Scientist: The target is the EIIA component of the ascorbate-specific PTS system from Bacillota: MQKLVSLDDIELNVSAADWQDAVIKSGTILLNNGYVTREYVNAMVQTVKNLGPYIVVAPGLAMPHARSTNGVIKSGISIMTLSQPVEFGNESNDPVYLLIGLAGSNDDLHLKIMQAIATIFEDDRMLERITACDRREMVARIFNDVEVEE

The starting design is a 94-residue minibinder: NRRAYFKRGVAAIRRKLDRLIRAYRENKDEPVSIKRKLLAFFALFLAQNYLNELGDSDAEIAAELEQLIDEAIEFIDALFELLEEQEEERRRRQ

Predicted complex (target, then binder):
């Protein structure tokens, strides 16, 4: 079993007032775990403003990020489910229930994490499965038990 | 060698993006899967990371990365335009 995420990367049923609050909270998980600087969290918000619809990559799923040069210390992700869905302004994919915050350069760990995310979402019900989890261990198992092709 | 590192990155992203676009064209009658949307997003993200890491050190490679970014954005836009057209059509029928 590979360990791509830890329990500290995961927060469930988080309350957020709007998309900016959600992005800041997703980024704060990265900050508190030592993956990024404060400047990176601020840059994540700016990147959502600049990329708009591209941040909401699939129905219910947003992947906020910023440039690695904005303060990535080491590669990691945050996984955050919302207690109430949030509108990001992508009419086709809103509302958002799940944020996966990205911190990384193009190192081997970050590539494996991205491949794992893509693999688990081969299951079209995966968003529903993740948002139905009531324990962080259930979510961690989903990400850590997936086999990643080279 | 730093230049070779970036050239390998450009080539890898090129291969992945070309494969995604080809698969989309060959399967136009079926909805684009979540996995394919994620892979398109990751191609854009990886290219942006390489461009950021490269900085001003090689204008030729920067241009290649900018082209990959532009192509990834155009592909993602095509996916979103289809979805937006379907939503607009639904609203007009209501």
């Amino acid at each position: 079993m590979q360990k791509l995420v830890s329990l500290d990367d995961i927060e469930l049923n988080v309350s957020a007032a709007d998309w900016q609050d959600a992005v800041i909270k997703s980024g704060t998980i990265l900050l508190n775990n030592g993956y990024v600087t404060r400047e990176y969290v601020n840059a994540m918000v700016q990147t959502v403003k600049n990329l708009g619809p591209y941040i909401v990559v699939a129905p219910g799923l947003a992947m906020p990020h910023a440039r690695s040069t904005n303060g990535v210390i080491k590669s990691g992700i945050s996984i955050m489910t919302l207690s109430q869905p949030v509108e990001f302004g992508n009419e086709s994919n809103d509302p958002v229930y799940l944020l996966i915050g990205l911190a990384g350069s193009n190192d081997d760990l970050h590539l494996k994490i991205m491949q794992a995310i893509a693999t688990i979402f081969e299951d079209d019900r995966m968003l529903e499965r993740i948002t139905a989890c009531d324990r962080r261990e259930m979510v961690a198992r989903i990400f850590n038990d997936v086999e990643v092709e080279e | 060698n730093r230049r070779a590192y970036f050239k390998r990155g450009v080539a890898a992203i090129r291969r992945k993006l070309d494969r995604l676009i080809r698969a989309y064209r060959e399967n136009k009658d079926e909805p684009v899967s979540i996995k394919r949307k994620l892979l398109a997003f990751f191609a854009l993200f990886l290219a942006q990371n390489y461009l950021n890491e490269l900085g001003d050190s090689d204008a030729e490679i920067a241009a290649e990365l900018e082209q990959l970014i532009d192509e990834a954005i155009e592909f993602i836009d095509a996916l979103f335009e289809l979805l937006e057209e379907q939503e607009e059509e639904r609203r007009r029928r209501q």

Where do they meet?

Colleague: Binder helix 2 lies across a hydrophobic patch that includes target V57, M63, M114, I117 and F121, bordered by polar H65, N106 and E122. Binder helix 3 meets the target loop around Y54. All structures and binding effects here come from a computer model, with nothing measured.

Scientist: Taking the start as our reference, what does I73L do?

Colleague: I73, on helix 3, rests against target Y54. Predicted binding is about the same, so the reference stays. Leucine reaches the same ring, and this contact seems indifferent to where the side chain branches.

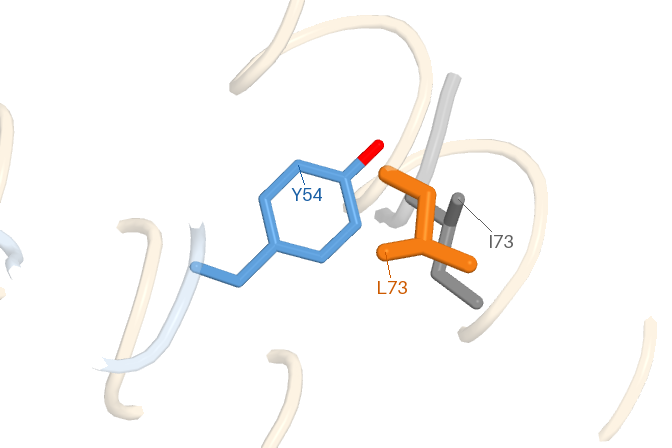
I73L beside target Y54, with the old side chain gray, the new one orange and target residues blue. Each close-up shows one of several predicted models, with close polar atoms joined by dashes; the text goes by what most predictions agree on, which may be fewer bonds.

Scientist: What about F45V?

Colleague: F45, on helix 2, touches target H65, L102, H110 and M114. The modelled interaction gets stronger, and this becomes the reference. Valine keeps only H65 and M114, and binder F41 also loses target L102. The contacts don't explain the gain, though a smaller side chain may let the helix sit more comfortably.

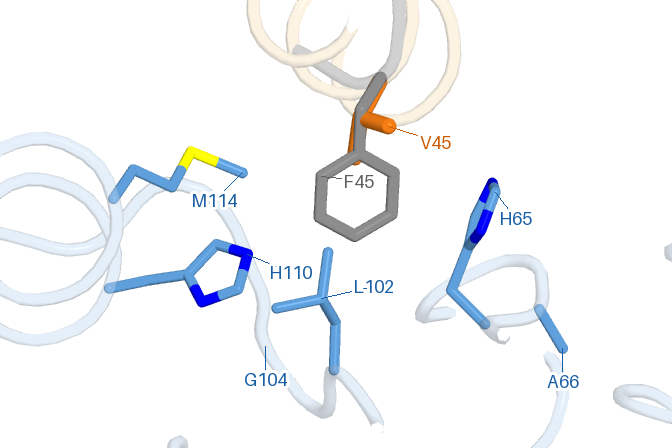
F45V among target H65, L102, H110 and M114.

Scientist: With V45 in place, how does Y50W fare?

Colleague: Y50 lies against target N106, in a loop. The calculation has no real preference, so tyrosine stays. Tryptophan hydrogen-bonds to N106, and binder Q48 and N49 gain bonds to target H65 and S105, respectively. But binder L46 and N49 lose theirs to N106, so the changes may cancel.

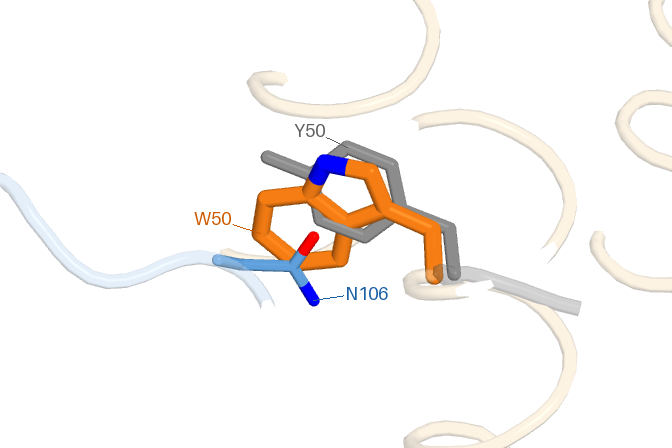
Y50W next to target N106.

Scientist: And F41I+L46N?

Colleague: On helix 2, F41 covers target V57, M63 and H65, while L46 touches target N106, L111 and M114. The pair is predicted to weaken binding and is dropped. Isoleucine reaches only V57, and asparagine only N106. Both give up hydrophobic contact, a likely cost, but this round cannot divide the blame.

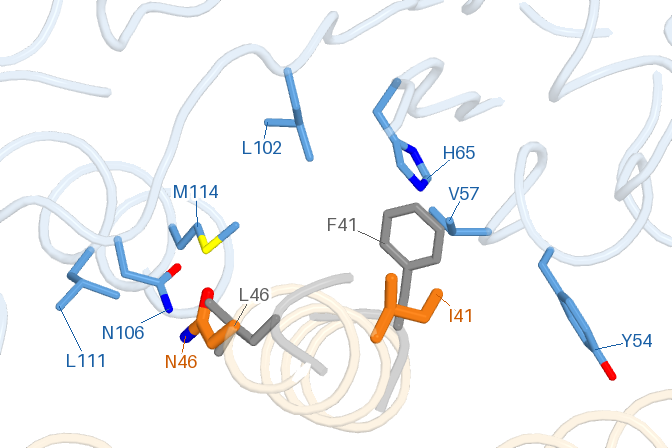
F41I+L46N with target V57, H65, N106, L111 and M114.

Scientist: What happens with F41Y+Y50N?

Colleague: This replaces the same phenylalanine over target V57, M63 and H65, and the tyrosine against target N106. It is a predicted loss, and neither mutation is kept. Y41 retains its neighbors and hydrogen-bonds to H65 and the M63 backbone, while N50 trades packing on N106 for a hydrogen bond. Burying a hydroxyl may cost more than the bonds repay, or the ring at 50 may be missed.

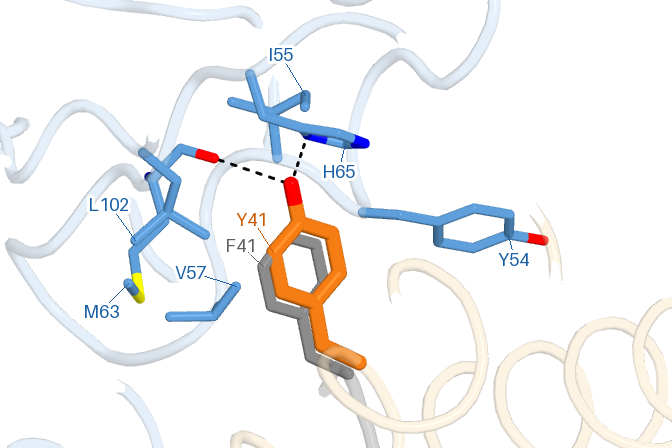
F41Y near target V57, M63 and H65.

Scientist: How about K35I?

Colleague: K35, on helix 2, touches target A118 and forms a salt bridge with target E122. The calculation disfavors the mutation, so lysine stays. Isoleucine touches both but cannot pair charges, and binder L38, L39 and L46 each lose a hydrophobic contact. The cost could lie in the missing bridge or in how a beta-branched side chain shifts the packing.

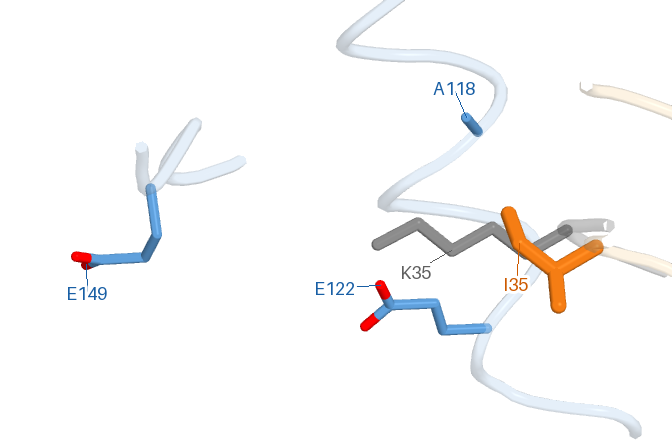
K35I beside target A118 and E122.

Scientist: What does E87G do?

Colleague: E87, on helix 3, has no lasting contact with the target. The modelled interaction is essentially unchanged, and the reference stands. Glycine makes no steady contact either, which fits a position outside the interface.

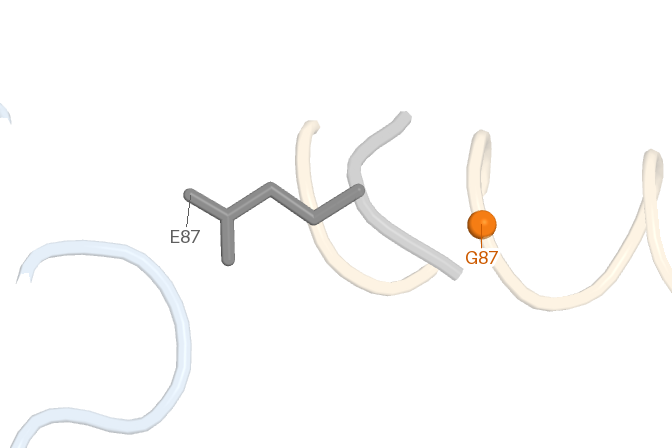
E87G, with the old binder laid onto the new pose and no target residue near enough to draw.

Scientist: And L46Q?

Colleague: L46 lies against target N106, L111 and M114, and its backbone hydrogen-bonds to N106. The two designs are level by the score, so leucine remains. Glutamine preserves all those contacts. It is a carbon longer than the asparagine tried earlier, which suggests that reach matters more here than being fully hydrophobic.

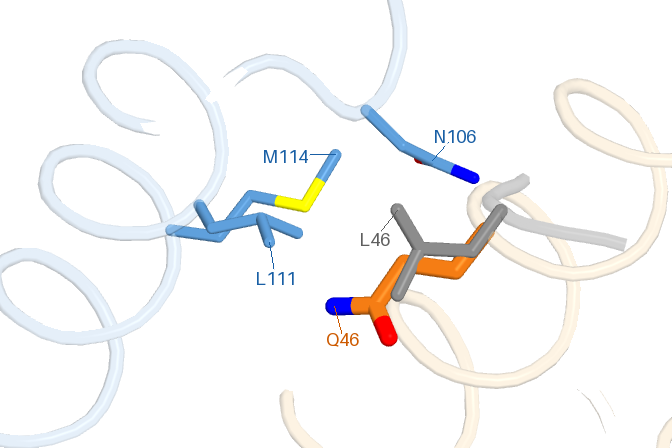
L46Q with target N106, L111 and M114.

Scientist: What comes of L38I+F42L?

Colleague: Both sit over the hydrophobic patch, L38 on target V57, I117 and F121, and F42 on target M63, M114 and I117. The modelled interaction gets weaker, and the pair is discarded. I38 exchanges V57 for target L61 and A118, while L42 holds only M114. Losing the broad ring is a plausible cause, though F42L is never tested alone.

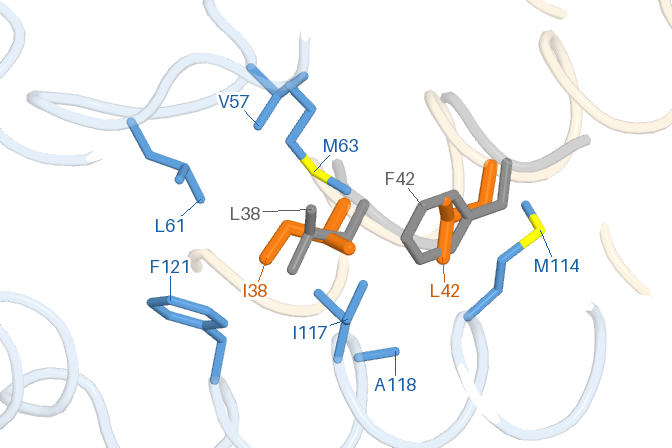
L38I+F42L over target V57, L61, M63, M114, I117, A118 and F121.

Scientist: How does I73F+F80N fare?

Colleague: On helix 3, I73 touches target Y54, and F80 touches target P53 and Y54. The result is a predicted gain, and both mutations join the reference. F73 stays on Y54, while N80 meets target S92 and hydrogen-bonds to target N93. Binder K37 also bonds to N93, and Y54 loses binder I76 and D77 but gains binder L44. The helices may be settling into a better fit with these loops, but neither mutation can take sole credit.

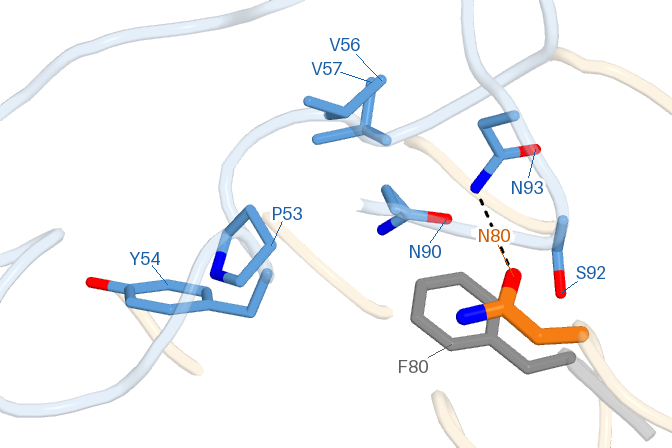
F80N among target P53, Y54, S92 and N93.

Scientist: What about L83Q on that background?

Colleague: L83, a turn further along helix 3, touches target P59. The mutation is predicted to strengthen binding and is carried forward. Glutamine keeps P59 and adds hydrogen bonds to target N93 and the backbone of target S92. Its amide probably suits this polar loop while its carbon stem preserves the packing. Binder I34 also picks up target D124.

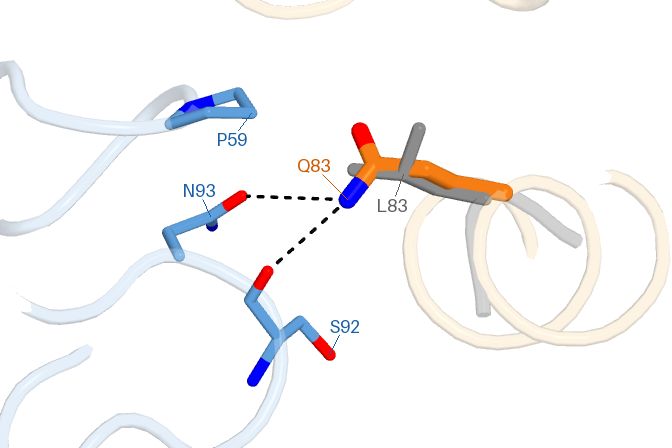
L83Q with target P59, S92 and N93.

Scientist: And L39H?

Colleague: L39, on helix 2, touches only target A118. Predicted binding hardly moves, so leucine stays. Histidine keeps that contact, with small gains and losses elsewhere. The position probably lies at the rim, where a polar ring can remain partly in water.

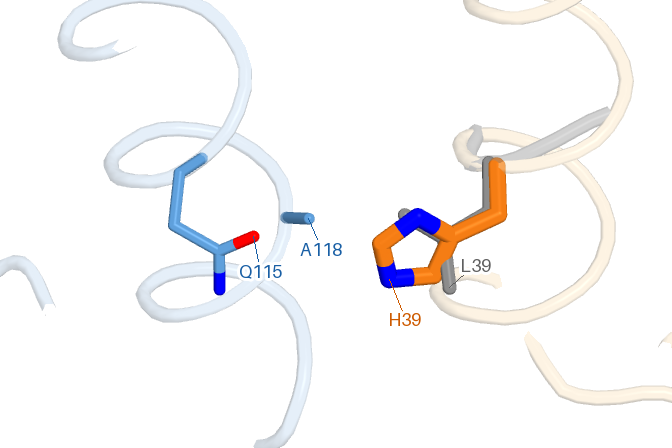
L39H near target Q115 and A118.

Scientist: What does I34V change?

Colleague: I34 meets target A58, F121 and D124. The variant is neither favored nor disfavored by the calculation, and it is not kept. Valine loses D124 but retains A58 and F121, suggesting that the hydrophobic contacts are the useful ones.

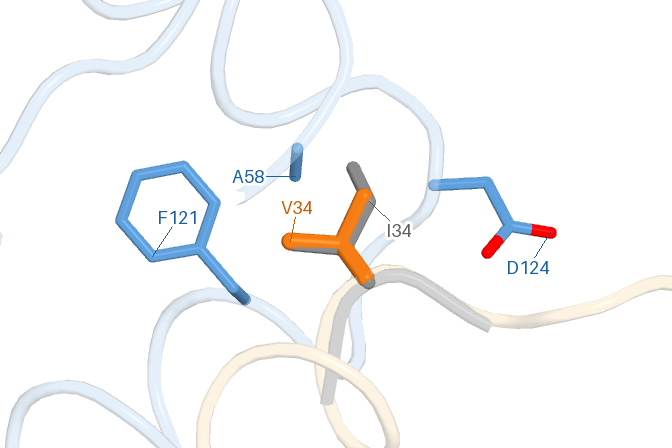
I34V with target A58, F121 and D124.

Scientist: How does K35L compare with the reference?

Colleague: K35 still touches target A118 and pairs with target E122. This round is a tie by the score, and lysine remains. Leucine touches both without the salt bridge, so the bridge looks dispensable here. Isoleucine's earlier result may reflect its beta branching, which suits helices less well, although the reference has also changed since then.

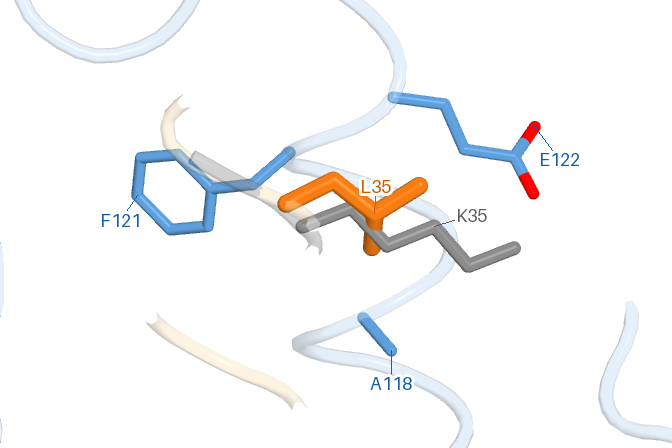
K35L beside target A118, F121 and E122.

Scientist: What happens with K37Y?

Colleague: K37, on helix 2, lies against target A58 and hydrogen-bonds to target N93. The predicted loss is large, and the mutation is rejected. Tyrosine contacts target V57, A58 and P59 but makes no bond to N93, and binder Q83 loses both P59 and its own N93 bond. The bulky ring seems to disrupt the polar network between the binder and this loop.

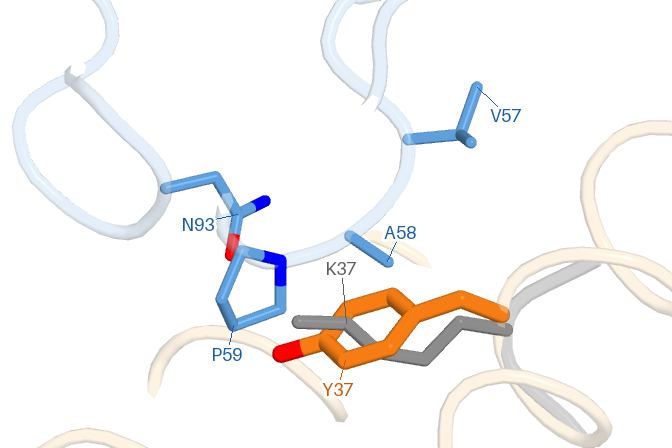
K37Y among target V57, A58, P59 and N93.

Scientist: And K37V+F73M?

Colleague: K37 has those same partners, target A58 and N93, and F73 rests on target Y54. The pair is inferior by the score, so the reference holds. Methionine keeps Y54, but valine touches only target V57, and the N93 bonds from positions 37 and 83 disappear again. That recurrence points toward the lysine, without clearing F73M.

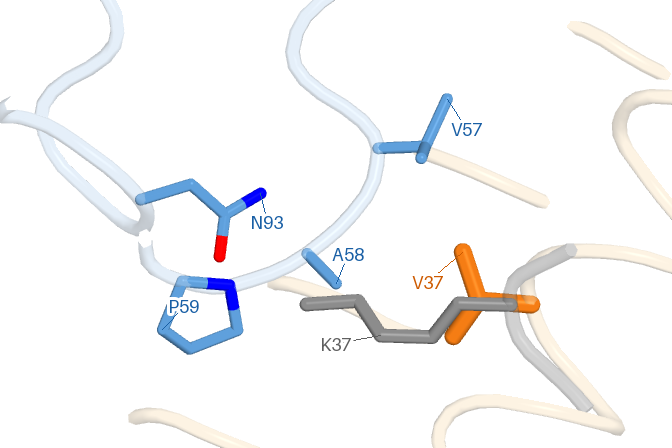
K37V with target V57, A58, P59 and N93.

Scientist: What about L38V?

Colleague: In this reference, L38 touches target I117 and F121. Modelled binding is much the same, and leucine is retained. Valine contacts target A118 instead, while binder I34 gains a backbone hydrogen bond to target D124 and binder K37 reaches target V57. These adjustments may compensate for the shorter side chain.

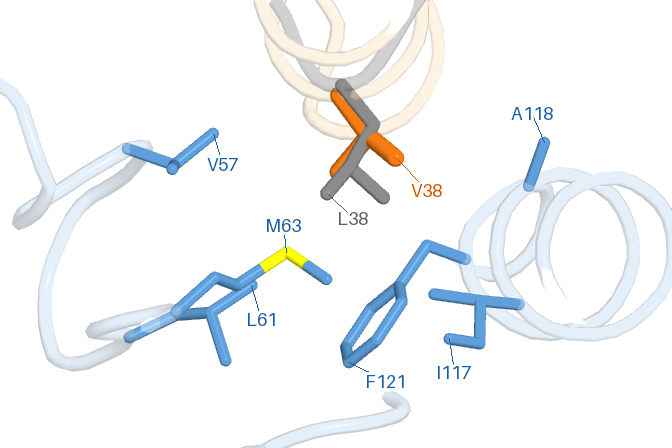
L38V near target V57, I117, A118 and F121.

Scientist: Which design comes out best overall?

Colleague: The one carrying F45V+I73F+F80N+L83Q, which is predicted to bind far more strongly than the start and has a confidently modelled interface: NRRAYFKRGVAAIRRKLDRLIRAYRENKDEPVSIKRKLLAFFALVLAQNYLNELGDSDAEIAAELEQLIDEAFEFIDALNELQEEQEEERRRRQ

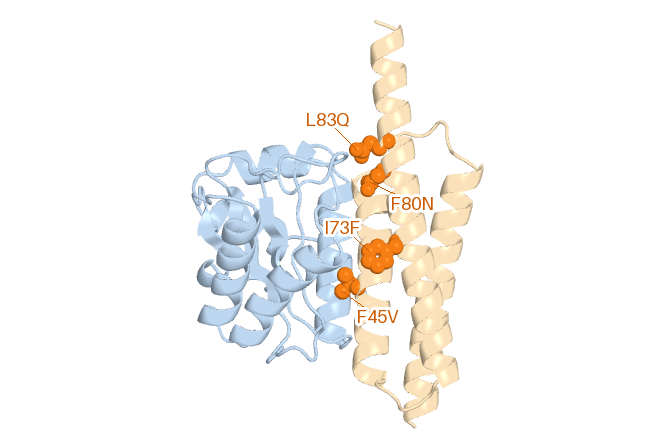
The final complex, with the target pale blue, the binder pale orange and side chains that differ from the start as orange spheres.

Scientist: So what does this target want from a binder?

Colleague: The predictions favor a hydrophobic face on helix 2, with phenylalanines at 41 and 42 over target V57, M63, M114 and I117, and valine rather than phenylalanine at 45. Binder I34, L38 and L46 extend that face, though each tolerates a substitute, as do positions 39 and 50. Target Y54 accepts several hydrophobic side chains at binder 73.

At the target's S92 and N93 loop, the predictions favor polar partners: lysine at 37, glutamine at 83, and asparagine at 80, which is assessed only alongside F73. Above all they disfavor tyrosine at 37. They also disfavor isoleucine at 35, and every tested pair that replaces binder K37, F41 or F42.